# Reshaping a helical minibinder against BolA

How can a binder cover exposed nonpolar side chains while also satisfying the histidines and charged groups scattered among them? That was the problem posed by a surface of helices, strands and loops on BolA, a DNA-binding transcriptional regulator from a Porticoccaceae bacterium. All structures and outcomes here are a model's predictions, plausible but never measured.

Target: MKEPVKNKIVERLTEEFNPDFLEVINESSSHSVPLGSESHFKVILVSESFVGLNLVQRHRRVYSALSHEMENQIHALTMQTLAPKEWEDQGLKIHNSPVCLSEKV

Starting binder: NSKRRRRYRKVLKRMKRLRRKLEKNDNPEYIDLAEALNEYFEDLEEVEEIFEDDDDEEEYDESIEFIEEKIEFLSKYVQSLEKKQ

Backbone model:
């Protein structure tokens, strides 16, 4: 199975947060670690579960969901954790022009 | 409050010491560890904001404990890397 740790992270975060958006990036290959390593990750996670939570509370929930992987495989983890409205607000800044769902005019 | 302020300062001191250790080592893996540590500094700033707002003492305590656990884990991993040298 290609990228088993990444796939497990995706599985755990999907199960716990039912995200609107999830991207799990294996950053191990972009640093001076062996090729095929799965120990350094960046996560972008958008979930309704984060509504009403501050940054530390959000990070704590993610680390709790990944506790097994943190103990066994992950040595470095960074994350961006957003509520859906926060994600939309960032998209609104990017889409100040009337960009539609499929194409520009 | 003075007890929580001392706990905060102790965590900050540990984090700064660990950062200096990571900066002194040429191990390329330390770049990634430094990135993770920088995120922990951001978390600690959030904890300070909670304390200043005096909104929830339980949340403050849980948040600082979480950061302490992450720092302990990172410190142990760095120690293991040093022993393999």
């Amino acid at each position: 199975m290609k990228e088993p740790v990444k796939n497990k992270i995706v599985e755990r975060l999907t199960e716990e947060f039912n995200p609107d958006f999830l991207e799990v990036i294996n950053e191990s290959s972009s640093h001076s670690v062996p090729l095929g390593s799965e120990s350094h990750f960046k996560v972008i996670l958008v979930s309704e579960s984060f509504v009403g939570l501050n940054l530390v509370q959000r990070h704590r929930r993610v680390y709790s969901a990944l506790s097994h992987e943190m103990e066994n495989q992950i040595h470095a983890l960074t994350m961006q954790t957003l509520a859906p409205k926060e994600w939309e607000d960032q998209g609104l800044k990017i889409h100040n022009s009337p960009v539609c769902l499929s194409e520009k005019v | 409050n003075s007890k929580r302020r001392r706990r905060y300062r102790k965590v900050l001191k540990r984090m700064k010491r660990l950062r200096r250790k990571l900066e002194k080592n040429d191990n390329p893996e330390y770049i990634d560890l430094a990135e993770a540590l920088n995120e922990y500094f951001e978390d600690l700033e959030e904890v300070e904001e909670i304390f200043e707002d005096d909104d929830d003492e339980e949340e403050y305590d849980e948040s600082i404990e979480f950061i302490e656990e992450k720092i302990e884990f990172l410190s142990k991993y760095v120690q293991s890397l040093e022993k393999k040298q």

The 85-residue binder met the site with its second helix (including positions 28 to 50) and its third (including 59 to 77). Each trial applied several swaps to the best design so far, initially this starting sequence. Residues belong to the binder unless labelled as the target's.

## Trial 1: E to L at position 29, F to Y at 66

E29 rested against target H40, and F66 against target V56, H59, R60 and Y63. These swaps were expected to lower affinity sharply. The model found no reliable binding arrangement. Tyrosine's added hydroxyl may have been hard to accommodate, though L29 could also have been responsible.

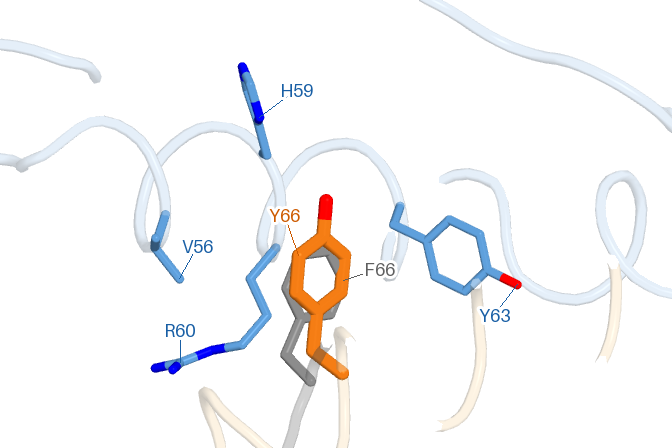
F to Y at position 66 beside target V56, H59, R60 and Y63, with the old side chain gray, the new one orange and target residues blue. Only one of the repeated predictions is pictured each time, with dashes for its possible hydrogen bonds; a bond that most other predictions lack is treated as absent in the text.

## Trial 2: D to P at position 32, E to K at 46, I to Y at 50, E to L at 62

D32 touched target H40, E46 lay against target N54, L55 and V56, I50 grazed target N54, and E62 formed a salt bridge with target R60. Predicted binding went down steeply, leaving no trustworthy complex. Proline disrupts helices and leucine cannot form a salt bridge, so there were several plausible causes.

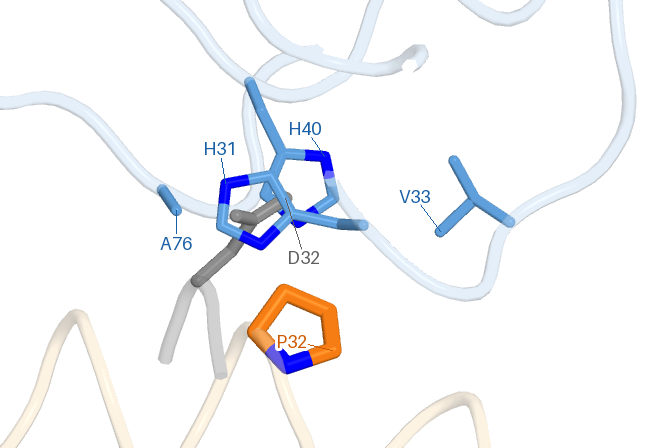
D to P at position 32, with target H31, V33, H40 and A76.

## Trial 3: P to T at position 28, D to S at 32, D to E at 43, F to L at 66

P28 touched target S32, and D32 target H40. D43 contacted target V56 and hydrogen-bonded to target H59, beside F66's patch. My read of the prediction was a large loss in affinity. The binder's placement became uncertain, perhaps partly because leucine covers less surface than phenylalanine.

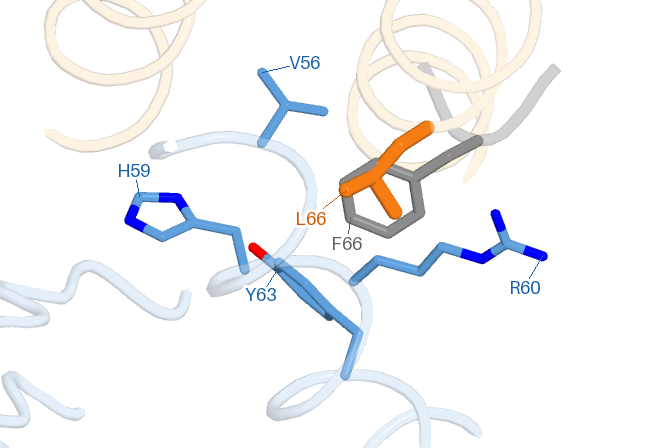
F to L at position 66, with target V56, H59, R60 and Y63.

## Trial 4: L to A at position 33, D to T at 43

L33 only brushed target H75 and A76, while D43 held its hydrogen bond to target H59. What happened to modelled binding was that it went down. A33 made no lasting contact, and T43 touched only target V56. E46 left target V56 as I50 settled against target N54. Threonine may have given up the bond without adding useful packing.

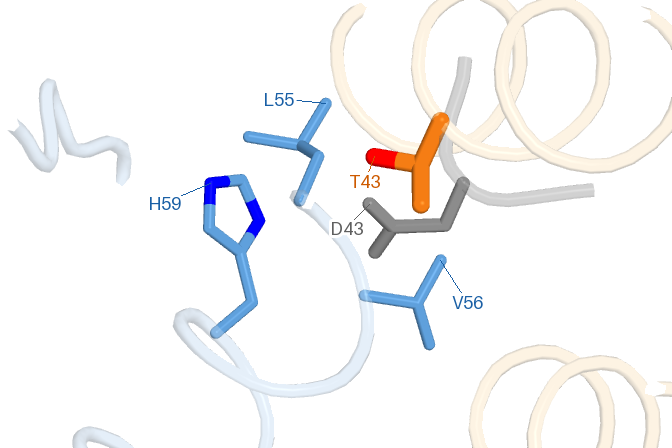
D to T at position 43, with target L55, V56 and H59.

## Trial 5: L to V at position 33, F to K at 73

L33 lay at the fringe of the interface, and F73 leaned on target M70. When these swaps were introduced, predicted binding improved, and both were carried forward. Neither new residue held a steady contact, but Y40 gained a hydrogen bond to target Y63. The binder may have settled slightly differently.

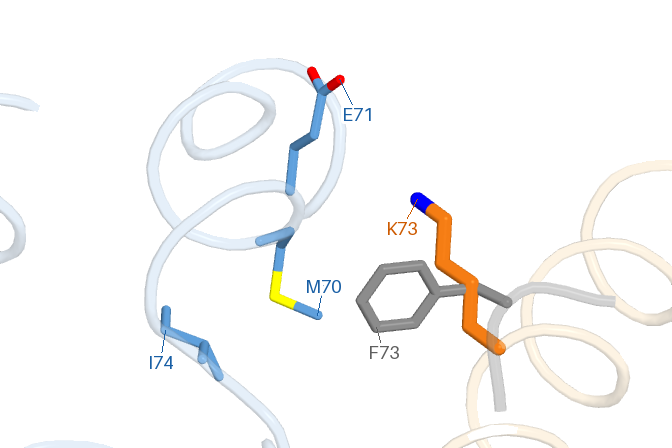
F to K at position 73, with target M70, E71 and I74.

## Trial 6: D to L at position 43, I to A at 50

D43 touched target V56 and hydrogen-bonded to target H59, while I50 skimmed target N54. This pair was expected to lower affinity. Yet L43 contacted target L55, V56 and H59, and A50 still skimmed target N54. V47 reached target V56, E39 bonded to target H59, and E46 bonded to the backbone of target L55. These contacts did not explain the loss.

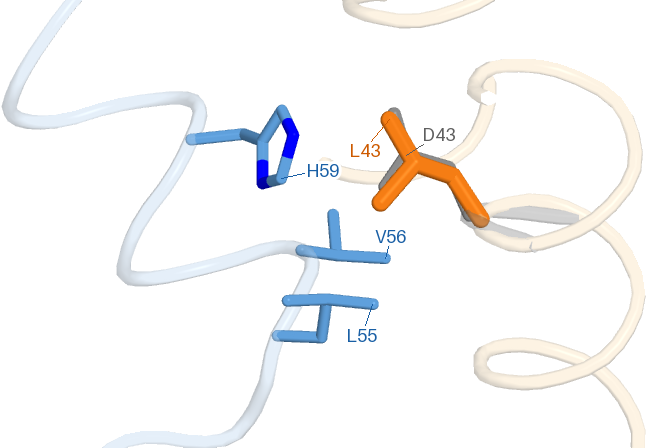
D to L at position 43, with target L55, V56 and H59.

## Trial 7: D to Y at position 32, I to N at 50, F to R at 66, Y to Q at 77

D32 now hydrogen-bonded to target H31 and H40, despite the like charge of target E27 nearby. I50 grazed target N54, F66 covered target H59, R60 and Y63, and Y77 bonded to target H40 and touched target H75. Computed binding fell heavily, with no dependable docking. Arginine beside target R60 could have been repelled, and the histidine bonds were also at risk.

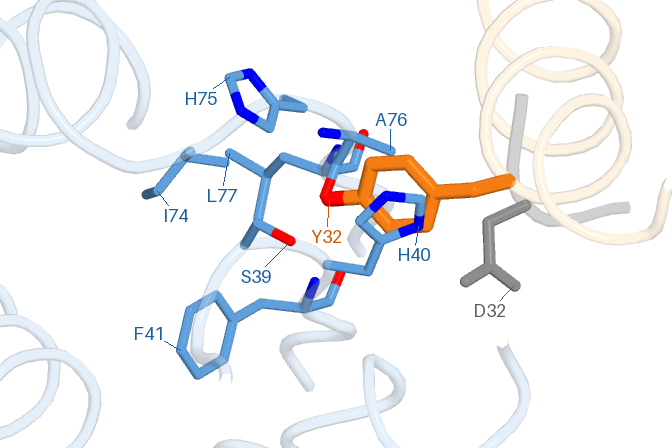
D to Y at position 32, overlaid on the earlier design's pose, with target S39, H40, F41, I74, H75, A76 and L77.

## Trial 8: P to Q at position 28, K to F at 70

P28's backbone hydrogen-bonded to target H31, and K70 lay along target Y63. The prediction read as a large loss in affinity. Q28 touched target H31 without that bond, F70 kept the contact with target Y63, and V47 met target V56. D32 also moved away from target E27. Removing proline may have disturbed the start of the helix, but the contacts explained little.

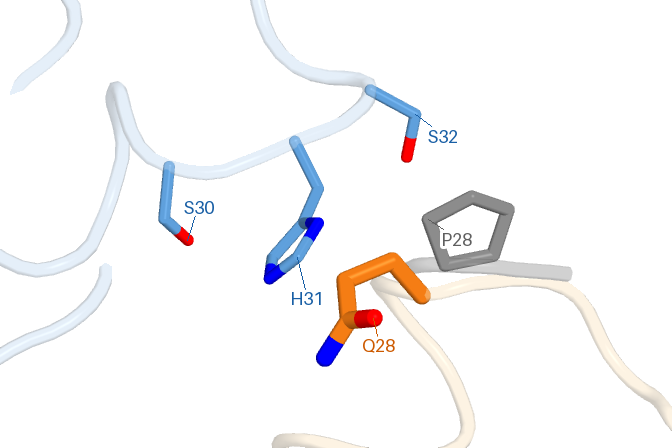
P to Q at position 28, with target S30, H31 and S32.

## Trial 9: E to M at position 46, E to D at 59, F to L at 66, L to F at 74

E46 touched target N54 and V56, and E59 hydrogen-bonded to target N54 and Q57. F66 occupied its usual patch, and L74 brushed target H75. What predicted binding did was drop steeply. No convincing complex emerged. The shorter D59 may have fallen short of its partners, and F66's ring was again missing.

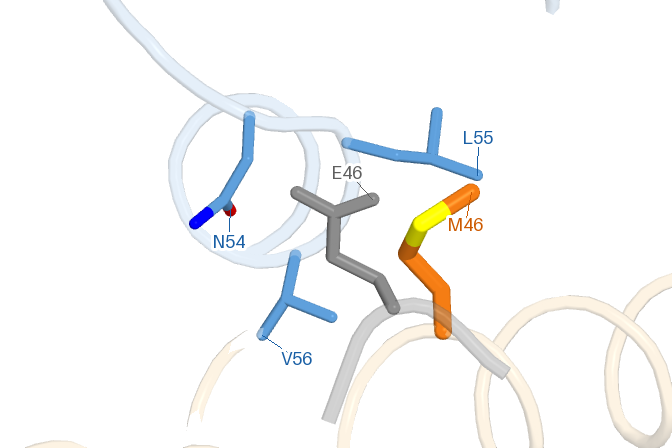
E to M at position 46, with target N54, L55 and V56.

## Trial 10: D to L at position 43, D to G at 55, E to Y at 69, K to Y at 70

D43 contacted target V56 and H59, and K70 target Y63. Neither E69 nor the loop residue D55 engaged the target steadily. With these swaps introduced, modelled binding improved, and this became the best design so far.

L43 spanned target L55, V56 and H59, while G55 stayed clear. Y69 hydrogen-bonded to target E71, Y70 covered target Y63 and M70, and Y40 packed against target Y63. As in trial 6, E39 bonded to target H59 and E46 to the backbone of target L55. Broader nonpolar coverage probably helped, but leucine had also appeared in that weaker design, so it could not take the credit alone.

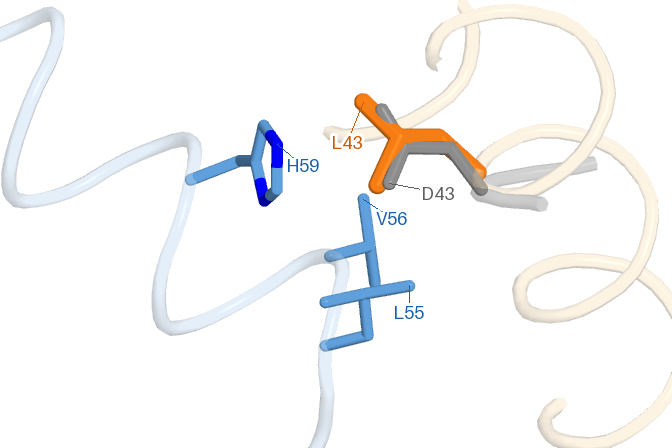
D to L at position 43, with target L55, V56 and H59.

## Trial 11: E to W at position 42, E to Y at 62, F to W at 66, Y to I at 70

E42 grazed target L55, E62 paired with target R60, and F66 and Y70 shared target Y63. These swaps were expected to cut affinity greatly. W42 and W66 kept their predecessors' partners, but Y62 merely touched target R60, I70 lost target M70, and E59 lost its bond to target Q57. Extra bulk apparently could not replace those interactions.

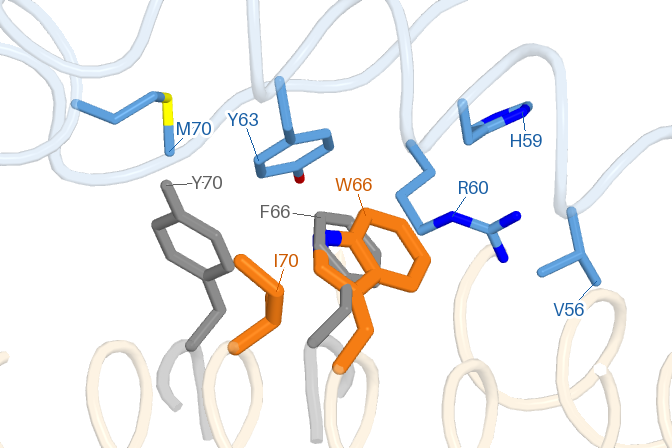
F to W at position 66 and Y to I at 70, with target V56, H59, R60, Y63 and M70.

## Trial 12: E to D at position 39, Y to A at 77

E39 touched target T78 and hydrogen-bonded to target H59 and the backbone of target M79. Y77 bonded to target H40 and lay against target H75. Predicted binding went far down. D39 kept its other partners but lost target H59, A77 scarcely reached target H75, and D32 lost its bond to target H40. The shorter side chains probably left both H40 and H59 of the target poorly satisfied.

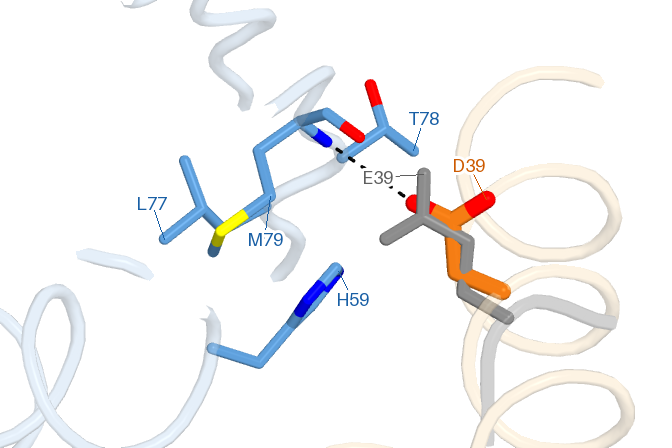
E to D at position 39, with target H59, L77, T78 and M79.

## Trial 13: Y to F at position 40, I to M at 64

Y40 both packed against and hydrogen-bonded to target Y63, whereas I64 had no stable target partner. My read of the prediction was a gain in affinity, and both swaps were kept. F40 still lay against target Y63, M64 stayed off the interface, and S63 gained contact with target V56. The hydroxyl seemed dispensable, though methionine may have helped indirectly.

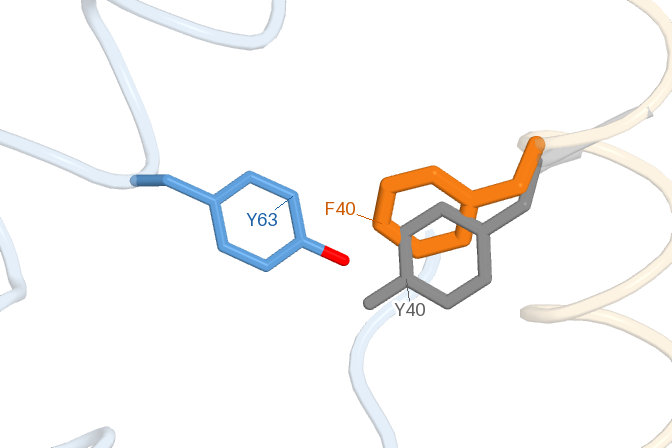
Y to F at position 40, with target Y63.

## Trial 14: A to Q at position 36, E to V at 46

A36 brushed target L77 and T78. E46 touched target N54 and L55 and bonded to the backbone of target L55 and V56. What computed binding did was stay about level, so neither swap was kept.

Q36 touched target A76 and hydrogen-bonded to target Y63 and the backbone of target L77, while E29 bonded to target H40. V46 touched target N54 and V56 without the backbone bonds, E39 lost its bond to target H59, and S63 left target V56. Gains and losses may have cancelled.

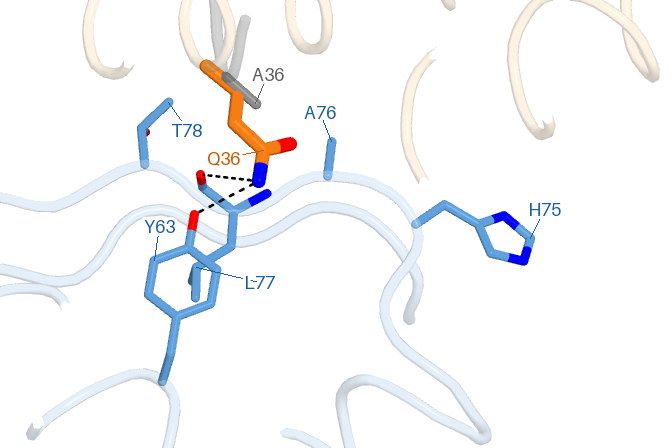
A to Q at position 36, with target Y63, H75, A76, L77 and T78.

## Trial 15: A to L at position 36, E to T at 46

A36 again barely reached the target's strand, and E46 held the target's backbone. When these swaps were introduced, predicted binding weakened. L36 touched target A76 and T78, and T46 target N54 and V56. E29 traded target V33 for a bond to target H40, D32 lost its bond there, and S63 left target V56. Unlike glutamine, leucine offered no hydrogen bonds that might offset losing those of E46.

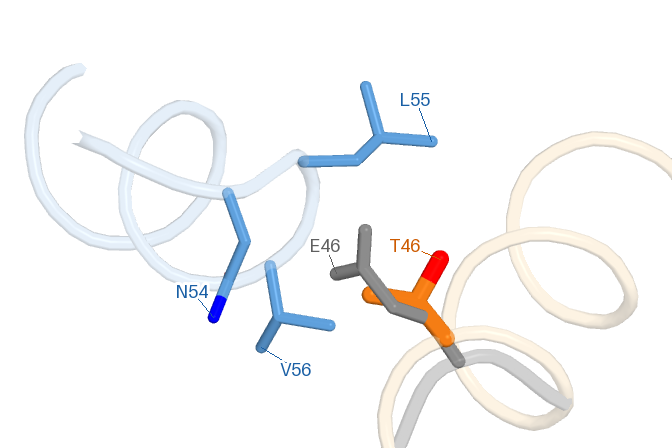
E to T at position 46, with target N54, L55 and V56.

## Trial 16: F to E at position 66, K to V at 73

F66 covered target H59, R60 and Y63, and K73 by now hydrogen-bonded to the backbone of target M70. These swaps were expected to lower affinity drastically. The model could not place the binder with confidence. Burying a charge at position 66 was probably costly even near an arginine, and valine's side chain could not donate lysine's bond.

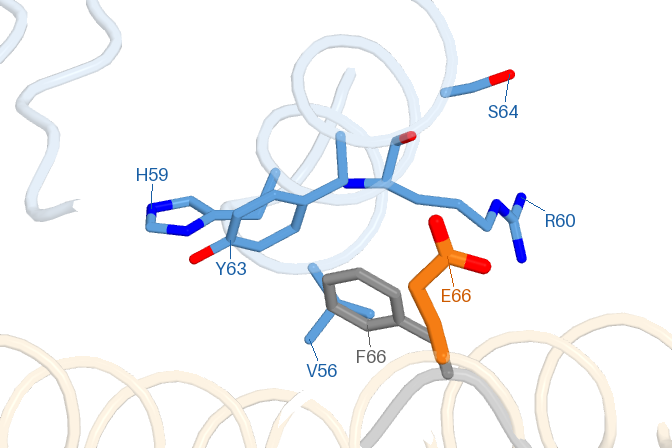
F to E at position 66, with target V56, H59, R60, Y63 and S64.

## Trial 17: E to I at position 62, F to I at 66

E62 formed its salt bridge with target R60, next to F66's ring. Modelled binding went down sharply. Both isoleucines touched only target R60, and S63 lost its bond to that arginine. E46 touched target V56 but no longer bonded to its backbone. Losing charge pairing and aromatic coverage together was the likely cause.

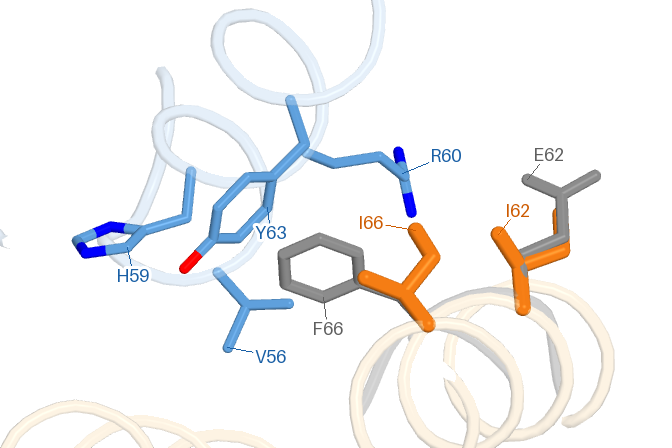
F to I at position 66 and E to I at 62, with target V56, H59, R60 and Y63.

## What this target wants from a binder

The best design overall came from trial 13 and included the swaps from trials 5 and 10. Its interface was modelled confidently, and it was predicted to bind far better than the start.

Final binder: NSKRRRRYRKVLKRMKRLRRKLEKNDNPEYIDVAEALNEFFELLEEVEEIFEDDGDEEEYDESMEFIEYYIEKLSKYVQSLEKKQ

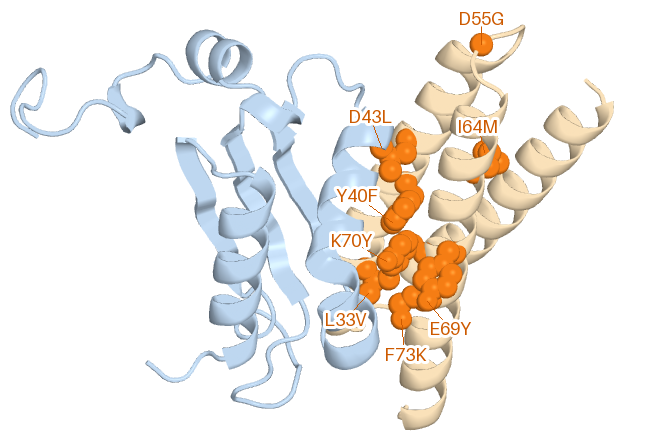
The whole final complex, with the target pale blue, the binder pale orange and side chains differing from the start as orange spheres.

The predictions favored a nonpolar center: F40, F66 and Y70 around target Y63, with L43 and V47 against target V56. Every trial that replaced F66 fared far worse, although each also changed something else.

Around that center, they favored polar side chains with enough reach: E39 for target H59, E46 for the backbone of target L55 and V56, E59 and E62 for target R60, and D32 and Y77 for target H40. At the edge, Y69 bonded to target E71 and K73 to the backbone of target M70.

The predictions argued against shortening E39 and Y77 together, trading the salt bridge at 62 for bulk, or placing a charge at 66. Because swaps always came in groups, these preferences were inferences, and added contacts alone did not guarantee better predicted binding.